# Eighteen substitutions at a time would teach us little: a minibinder for ZPR_1565, mutation by mutation

Our target was the bacterial UPF0310 protein ZPR_1565.

Target sequence: MKERGVQYWIIVASKDHVENGVGQGIAQACHGKVTPLKRMKKGDLVIYYSSKQTFGKPEKCQEFTALGKVSDDEIYQQQVSEDFCPSRRNIEFLQCKDTSILPLIDDLQFIQNKKRWGYPFRFGMLEINKHDFDLISSQMLQ

Starting binder: QDELEEFFEAFRGNPAMQRYARKLLRQFLRALREAGAGSEDAAEEAEDDFYQDMFEFLYYYRPR

Backbone model:
């Protein structure tokens, strides 16, 4: 038996990309960069954070915008169009409310420098502890 | 700056991806110019946006 417990992840994507993934029940990775998908295991929990409303546009979102559970360990390729064949894995998304990060910043332990709270999100994906996951998800599930 | 070199190296040999990477860089440089001298918060926000867009492009790019 593996001794690995459930892990908790934040994935960063603009809200329009999150809505597309939620509508299909997937997380995806492109350009041969499958490592973020490989870090997760079936049963892990995922929160999406969106700094912007639309990819490539400046309108701010600054909300947690999706909550889900990794439903299996399969990573598969899907040909969407001639020149777009992303890697994907299945996520069971829960019904939730978009939740602003702003009132939570001071209480989130993964944000070590509160004056630069956006810095951890530069990396596109991060693991968080159970305390932070519960703090965020409890607001999203109200 | 090593992250910028790594970013552009990932797209070497792919002209379409290089064009989009240059678009992201131009947007970043424009945001820095608009932030002006002495506005550290605006410059850091532009950096956050650039790196987030860079990683989102690598992981989530959708053709139009």
């Amino acid at each position: 038996m593996k001794e690995r417990g459930v892990q908790y992840w934040i994935i960063v994507a603009s809200k329009d990309h999150v809505e597309n993934g939620v509508g299909q029940g997937i997380a995806q990775a492109c350009h041969g960069k499958v490592t973020p998908l490989k870090r997760m295991k079936k049963g892990d929990l995922v929160i999406y954070y969106s700094s912007k409303q639309t990819f490539g546009k400046p309108e701010k979102c600054q909300e947690f915008t999706a909550l889900g559970k990794v439903s299996d360990d399969e990573i598969y390729q899907q040909q969407v169009s001639e020149d777009f064949c992303p890697s994907r894995r299945n996520i069971e998304f829960l019904q939730c409310k978009d939740t602003s990060i702003l009132p939570l910043i001071d209480d989130l332990q993964f944000i070590q420098n509160k004056k630069r709270w956006g810095y951890p999100f530069r990396f596109g994906m991060l693991e968080i502890n159970k305390h932070d996951f519960d703090l965020i998800s409890s607001q999203m599930l109200q | 700056q090593d992250e910028l070199e790594e970013f552009f190296e990932a797209f070497r040999g792919n002209p379409a991806m290089q064009r989009y990477a240059r678009k992201l860089l131009r947007q970043f440089l424009r945001a820095l110019r608009e932030a002006g001298a002495g506005s550290e918060d605006a410059a850091e926000e532009a950096e956050d946006d650039f790196y987030q867009d860079m990683f989102e492009f690598l992981y989530y790019y959708r053709p139009r």

Every structure here, and the effect of every mutation, was predicted by a model rather than measured.

## Round 1: E56Q/Y61G

We began in the binder's third helix. E56 hydrogen-bonded to target S14 and H17 and lay against target A13 and F55, while Y61, in the tail, grazed target C30, H31 and F84.

The pair ranked better and was kept. Q56 held on to target S14 but let go of H17, and G61 made only faint contact. Perhaps a neutral amide was easier to bury than a carboxylate, or glycine relaxed the tail.

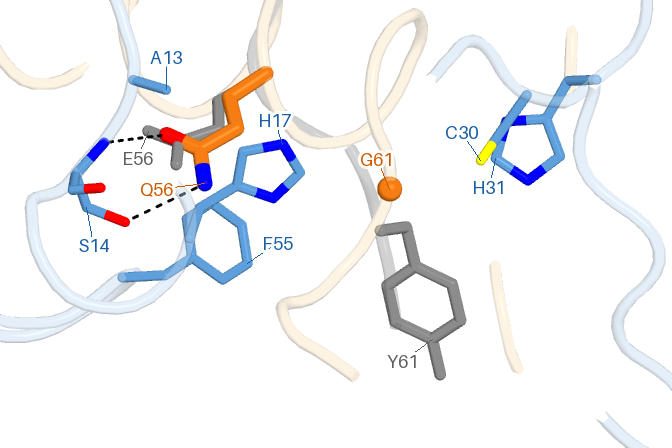
E56Q/Y61G near target S14, H17, C30 and F55, with old side chains gray, new ones orange and target residues blue. Here and below, any dashes link polar atoms that lie close in one sampled model; the description keeps to bonds found in a majority of the models.

## Round 2: Q52M/Q56M

Next, two glutamines became methionines. Q52 had rested on target V12 and F121 and hydrogen-bonded to S51; Q56 had bonded to target S14.

Predicted binding was far weaker, and the model could not place the binder reliably. Methionine has similar reach but no amide, so lost hydrogen bonds were a plausible cause.

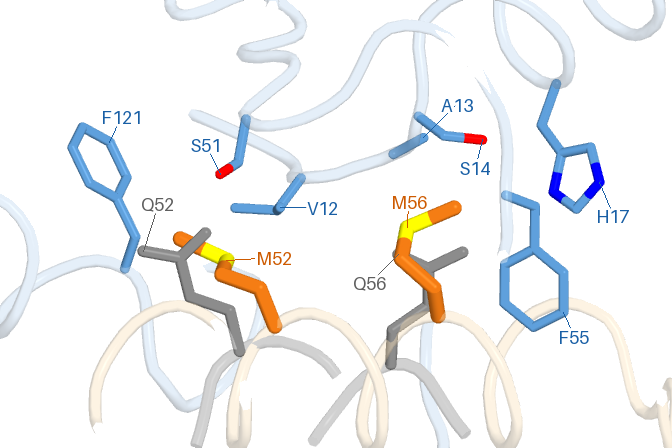
Q52M/Q56M beside target V12, S14, S51 and F121.

## Round 3: E45Y/D49F/F55L

Here E45 formed a salt bridge with target K60, D49 brushed target S51 and K52, and the binder's F55 lay against target F123 and G124.

This variant came out far behind in the prediction, with no dependable pose. Removing acids near two lysines could have hurt, as could shrinking the aromatic contact.

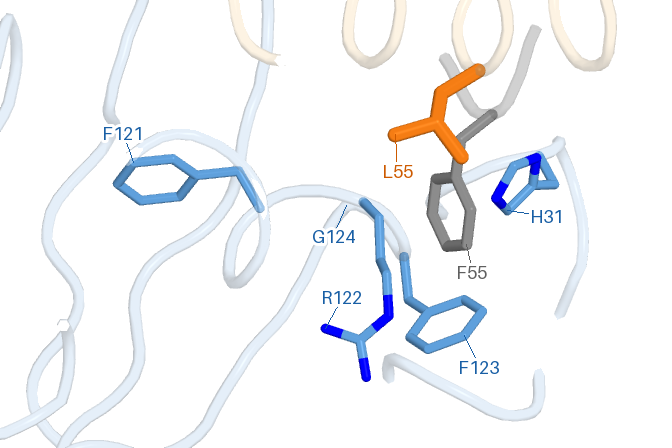
Binder F55L with target R122, F123 and G124.

## Round 4: M17S/L58V/Y59N

M17, in the second helix, touched target H31. At the end of the third helix, L58 contacted target H31 and K33, while Y59 leaned on target K33 and P36 and paired backbones with C30.

The predicted effect was positive, making this the best design so far. S17 had no lasting contact, and V58 settled against target C30. N59 sat on target A29, bonding to the C30 backbone and, through its own backbone, to Q28. A small polar residue may have suited that stretch of backbone, though the three mutations were never separated.

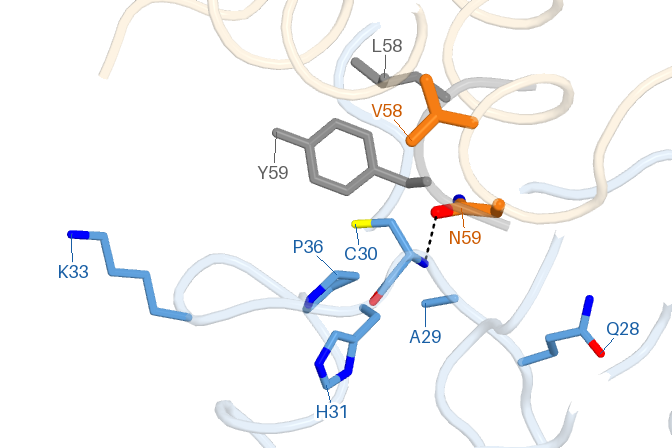
L58V/Y59N among target Q28, A29, C30, H31 and K33.

## Round 5: E47Q/Y60H

Within the third helix, E47 made a salt bridge to target R122, and Y60 nestled against target A13, H17 and Q28.

The result ranked far worse. Q47 still hydrogen-bonded to target R122, and H60 bonded to target H17 and Q28 but no longer covered A13. Those bonds apparently did not make up for the smaller ring, the lost charge, or both.

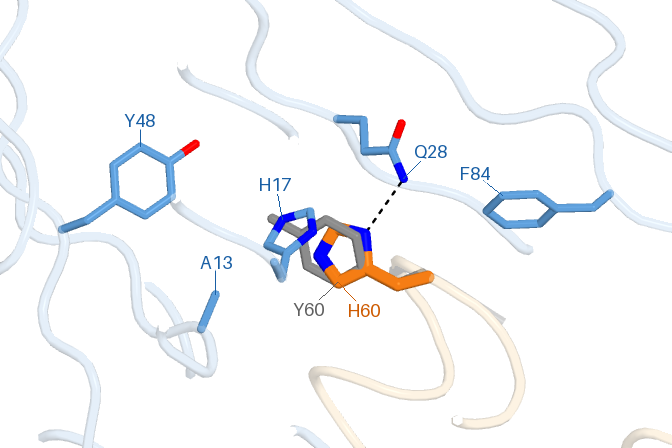
Y60H beside target A13, H17 and Q28.

## Round 6: D48G/F55Y/N59I

D48 touched target G118 and paired with R122. Binder F55 covered target R122, F123 and G124, and N59 bonded to target Q28 and C30.

By the model, this design was much less likely to bind. G48 lost the salt bridge, Y55 lost target G124, and I59 lost the bond to target C30. Glycine may also have loosened the helix.

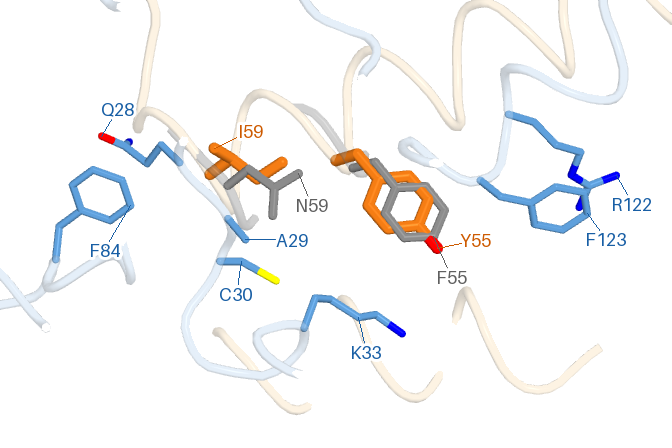
F55Y/N59I with target Q28, A29, C30, R122 and F123.

## Round 7: E47D/F55P/R64E

This round shortened E47, a partner of target R122, and put proline at binder F55, over target F123. It also reversed the charge of R64, which had no regular partner.

The predicted effect was strongly negative, and no trustworthy complex emerged. Proline was the natural suspect, since it both removes the ring and interrupts a helix's hydrogen bonding.

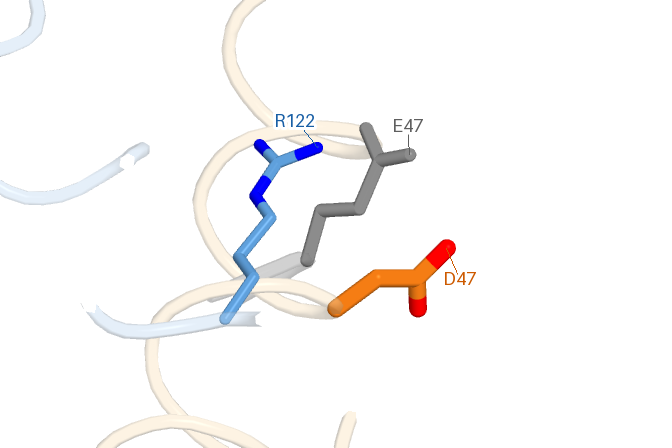
E47D near target R122, with the variant laid onto the earlier design's pose.

## Round 8: D49W/Q56V

By now D49 had a salt bridge to target K52, and Q56 hydrogen-bonded to both S14 and H17 of the target.

Replacing them ranked far worse and left the binder's position uncertain. Tryptophan cannot supply the charge, and valine cannot supply side-chain hydrogen bonds, so either loss might have been responsible.

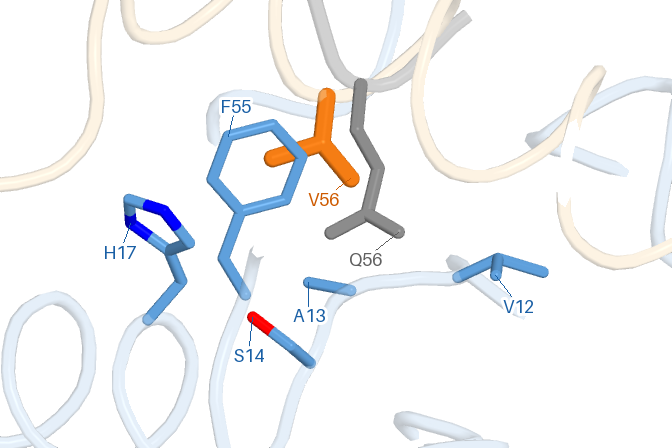
Q56V among target A13, S14, H17 and F55.

## Round 9: F55L/R64F

Leucine again replaced binder F55, which lay across target R122, F123 and G124, while the unengaged R64 became phenylalanine.

Predicted binding weakened sharply. The binder shifted, with F64 reaching target N20, G21 and Q28 and L55 retaining only target F123. New packing at the tail seemed a poor trade for disturbing the central helix.

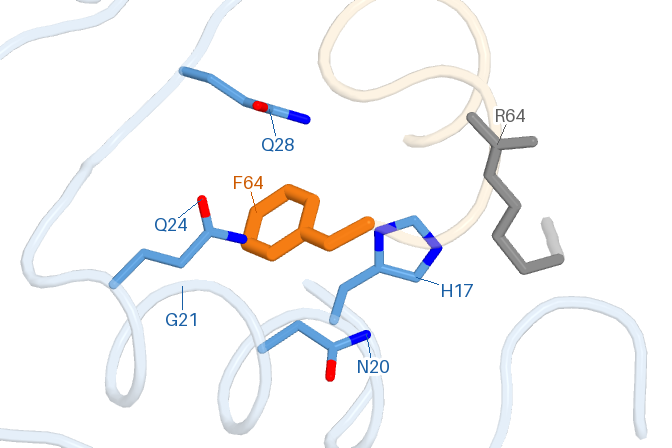
R64F near target N20, G21 and Q28, with the old binder laid onto the new pose.

## Round 10: D53E/R62M/P63A

D53 in the third helix and P63 in the tail both touched the target's F55, and R62 formed a salt bridge with target D83.

The trio fell far behind in the prediction. E53 gained a bond to the backbone of target G56, but M62 and A63 only skimmed the surface. Losing the tail's hold may have outweighed that gain.

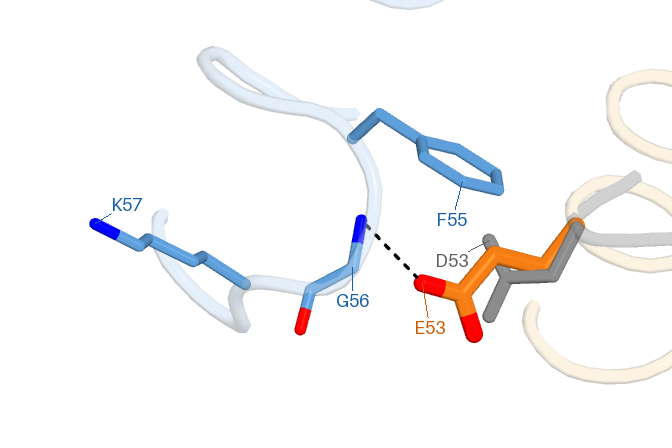
D53E beside target F55, G56 and K57.

## Round 11: D48H/F55W

Histidine took the place of D48, which paired with target R122, and tryptophan replaced binder F55 on target R122, F123 and G124.

This ranked much worse. W55 did reach target K33 and bond to the R122 backbone, but H48 lacked the salt bridge, and Q52 lost its packing against target V12 and F121. The missing charge or the bulkier ring could have unsettled the helix.

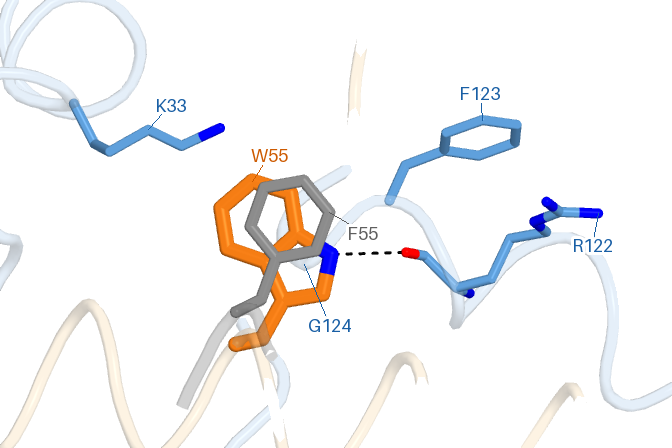
Binder F55W with target K33, R122, F123 and G124.

## Round 12: E6Y/Q52W/N59L

E6, in the first helix, had no consistent contact. Q52 sat against target V12 and F121, and N59 bonded to target Q28 and C30.

The model made this variant far less likely to bind and found no convincing placement. Tryptophan may have crowded position 52, and leucine could not reproduce asparagine's side-chain bond.

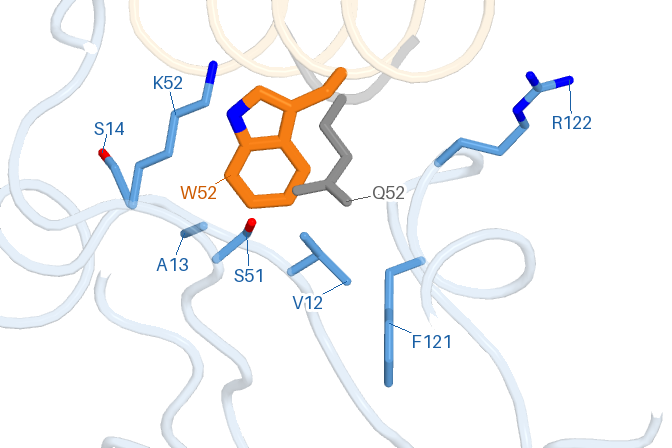
Q52W among target V12, S51, K52 and F121.

## Round 13: E45W/Q56H

We returned to E45, paired with target K60, and Q56, bonded to target S14 and H17.

The effect was large and negative in the prediction, with a pose too uncertain to read. Tryptophan removed a complementary charge, and histidine, though polar, may not have matched glutamine's reach.

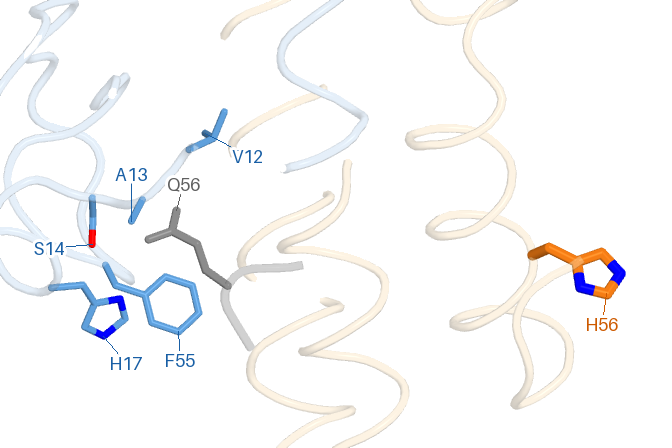
Q56H near target S14, H17 and F55, with the variant laid onto the earlier design's pose.

## Round 14: N14V/Y51E

N14, in a binder loop, hydrogen-bonded to target D83. Y51, in the third helix, lay against target R122.

Predicted binding was much weaker, and no clear binding mode remained. An acid near arginine sounds attractive, but this site may have needed a ring for the arginine to lie on. Valine's share was unknown.

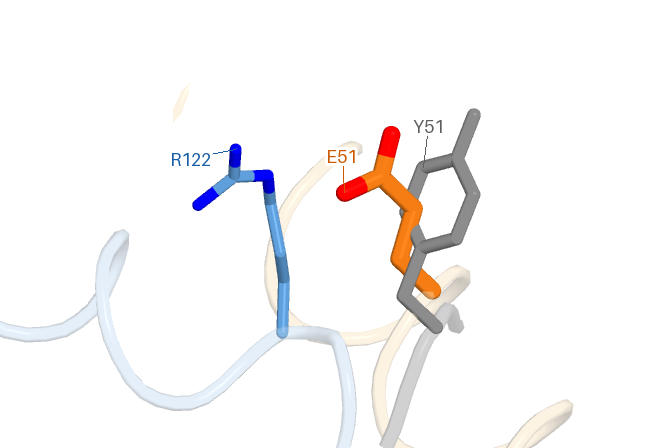
Y51E next to target R122.

## Round 15: E45D/R64I

E45, the partner of target K60, lost one methylene, and the free terminal R64 became isoleucine.

The design ranked far worse. D45 no longer held the lysine, I64 merely grazed target N20, and D48 slipped off target G118. The shorter acid probably lacked the reach, although isoleucine may have contributed.

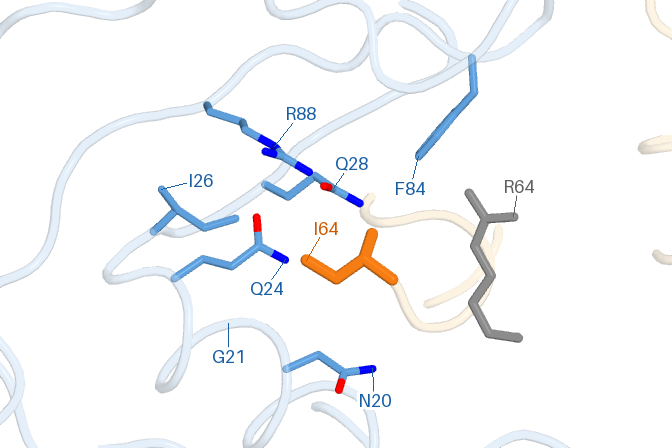
R64I near target N20, G21 and Q28, with the old binder laid onto the new pose.

## Round 16: Y20G/F57W

Both of these binder residues faced the target's F55: Y20 lightly, from the second helix, and F57 more closely, from the third.

The variant came out a long way behind, without a reliable predicted complex. Glycine might have destabilized the binder's fold, or tryptophan might have overfilled the space.

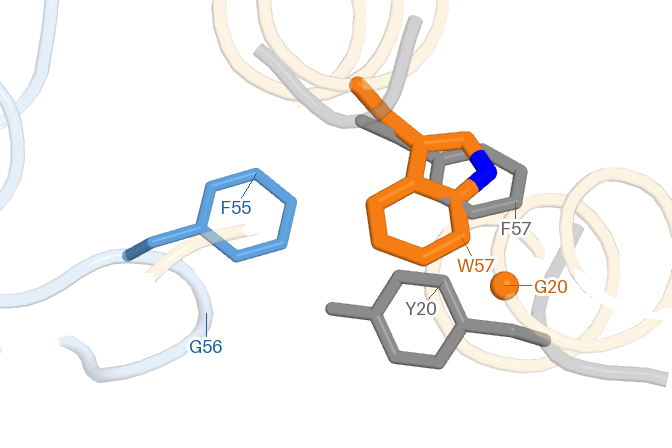
Y20G/F57W beside target F55 and G56.

## Round 17: Y20R/N59H

Now Y20, at the edge of target F55, became arginine, and N59, against target Q28, A29 and C30, became histidine.

The pair ranked worse. In a shifted pose, R20 lay on target F55, while H59 touched target K33 and paired backbones with C30, much as the original tyrosine had. A ring at 59 may have seated the helix less well than asparagine.

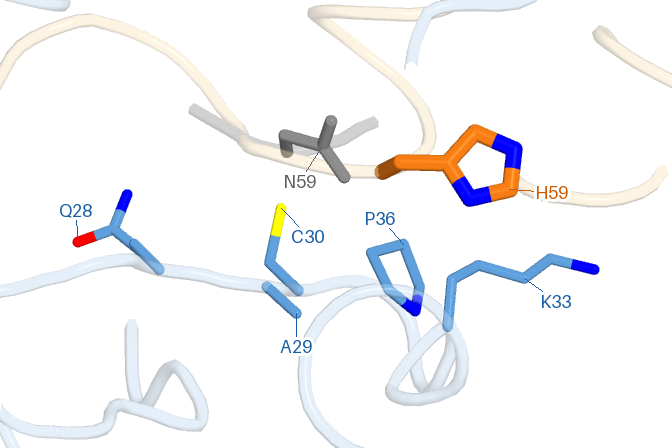
N59H among target Q28, A29, C30 and K33.

## Round 18: E3Y/E47Y

Two glutamates became tyrosines. E3, in the first helix, had just brushed target F123; E47 had formed a salt bridge with target R122.

This design came out ahead in the prediction and was kept. Y3 hydrogen-bonded to the backbone of target R122, which Y47 hardly touched. The second helix also engaged, with Y20 and L24 meeting target F55 and Q27 bonding to G56. The broader footprint may explain the gain, though neither tyrosine was tested alone. E47's salt bridge was dispensable here, which cast suspicion on Y60H in round 5.

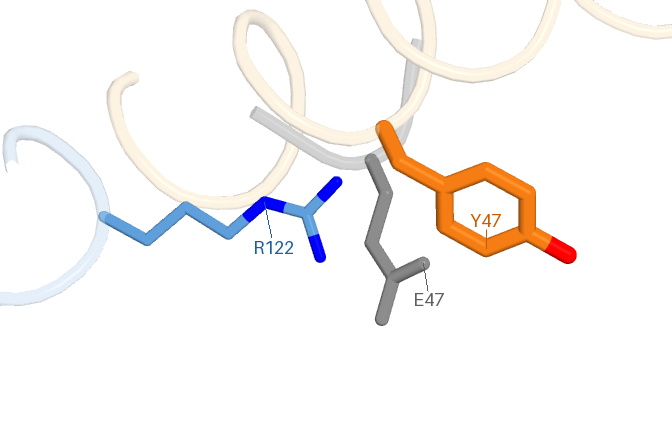
E47Y next to target R122.

## The final design and what the predictions favor

The overall best design carried E56Q/Y61G, M17S/L58V/Y59N and E3Y/E47Y. It ranked far better than the start, with a confidently predicted interface.

Final binder: QDYLEEFFEAFRGNPASQRYARKLLRQFLRALREAGAGSEDAAEEAYDDFYQDMFQFVNYGRPR

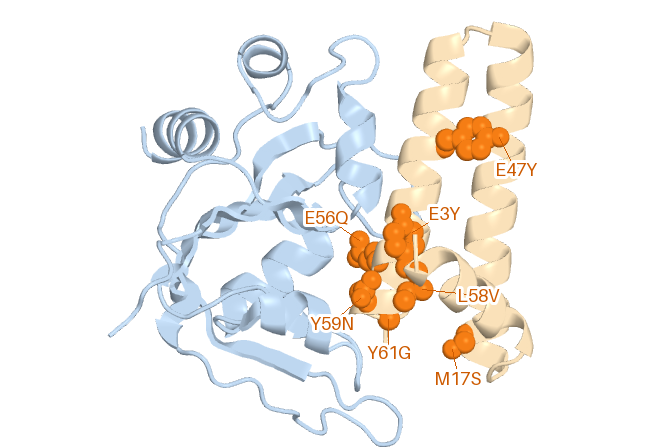
The final complex, with the target pale blue, the binder pale orange and side chains that differ from the start as orange spheres.

So what did this target want? Mutations always came in groups, so each preference is an inference. The predictions favored a third helix with acids facing the target's basic residues: E45 for K60, D48 for R122 and D49 for K52. They favored aromatic packing from binder Y51 on target R122, binder F55 on target F123 and G124, and binder Y60 on target A13 and H17. They also favored amides, with Q52 against target V12 and F121, Q56 bonding to target S14, and N59 beside target C30. Around that core, the best design set its second helix against target F55 and paired R62 with target D83.

The predictions disfavored every variant that replaced binder F55, exchanged those amides for hydrophobic or ring-shaped side chains, shortened E45, or removed the acids at 45, 48 or 49.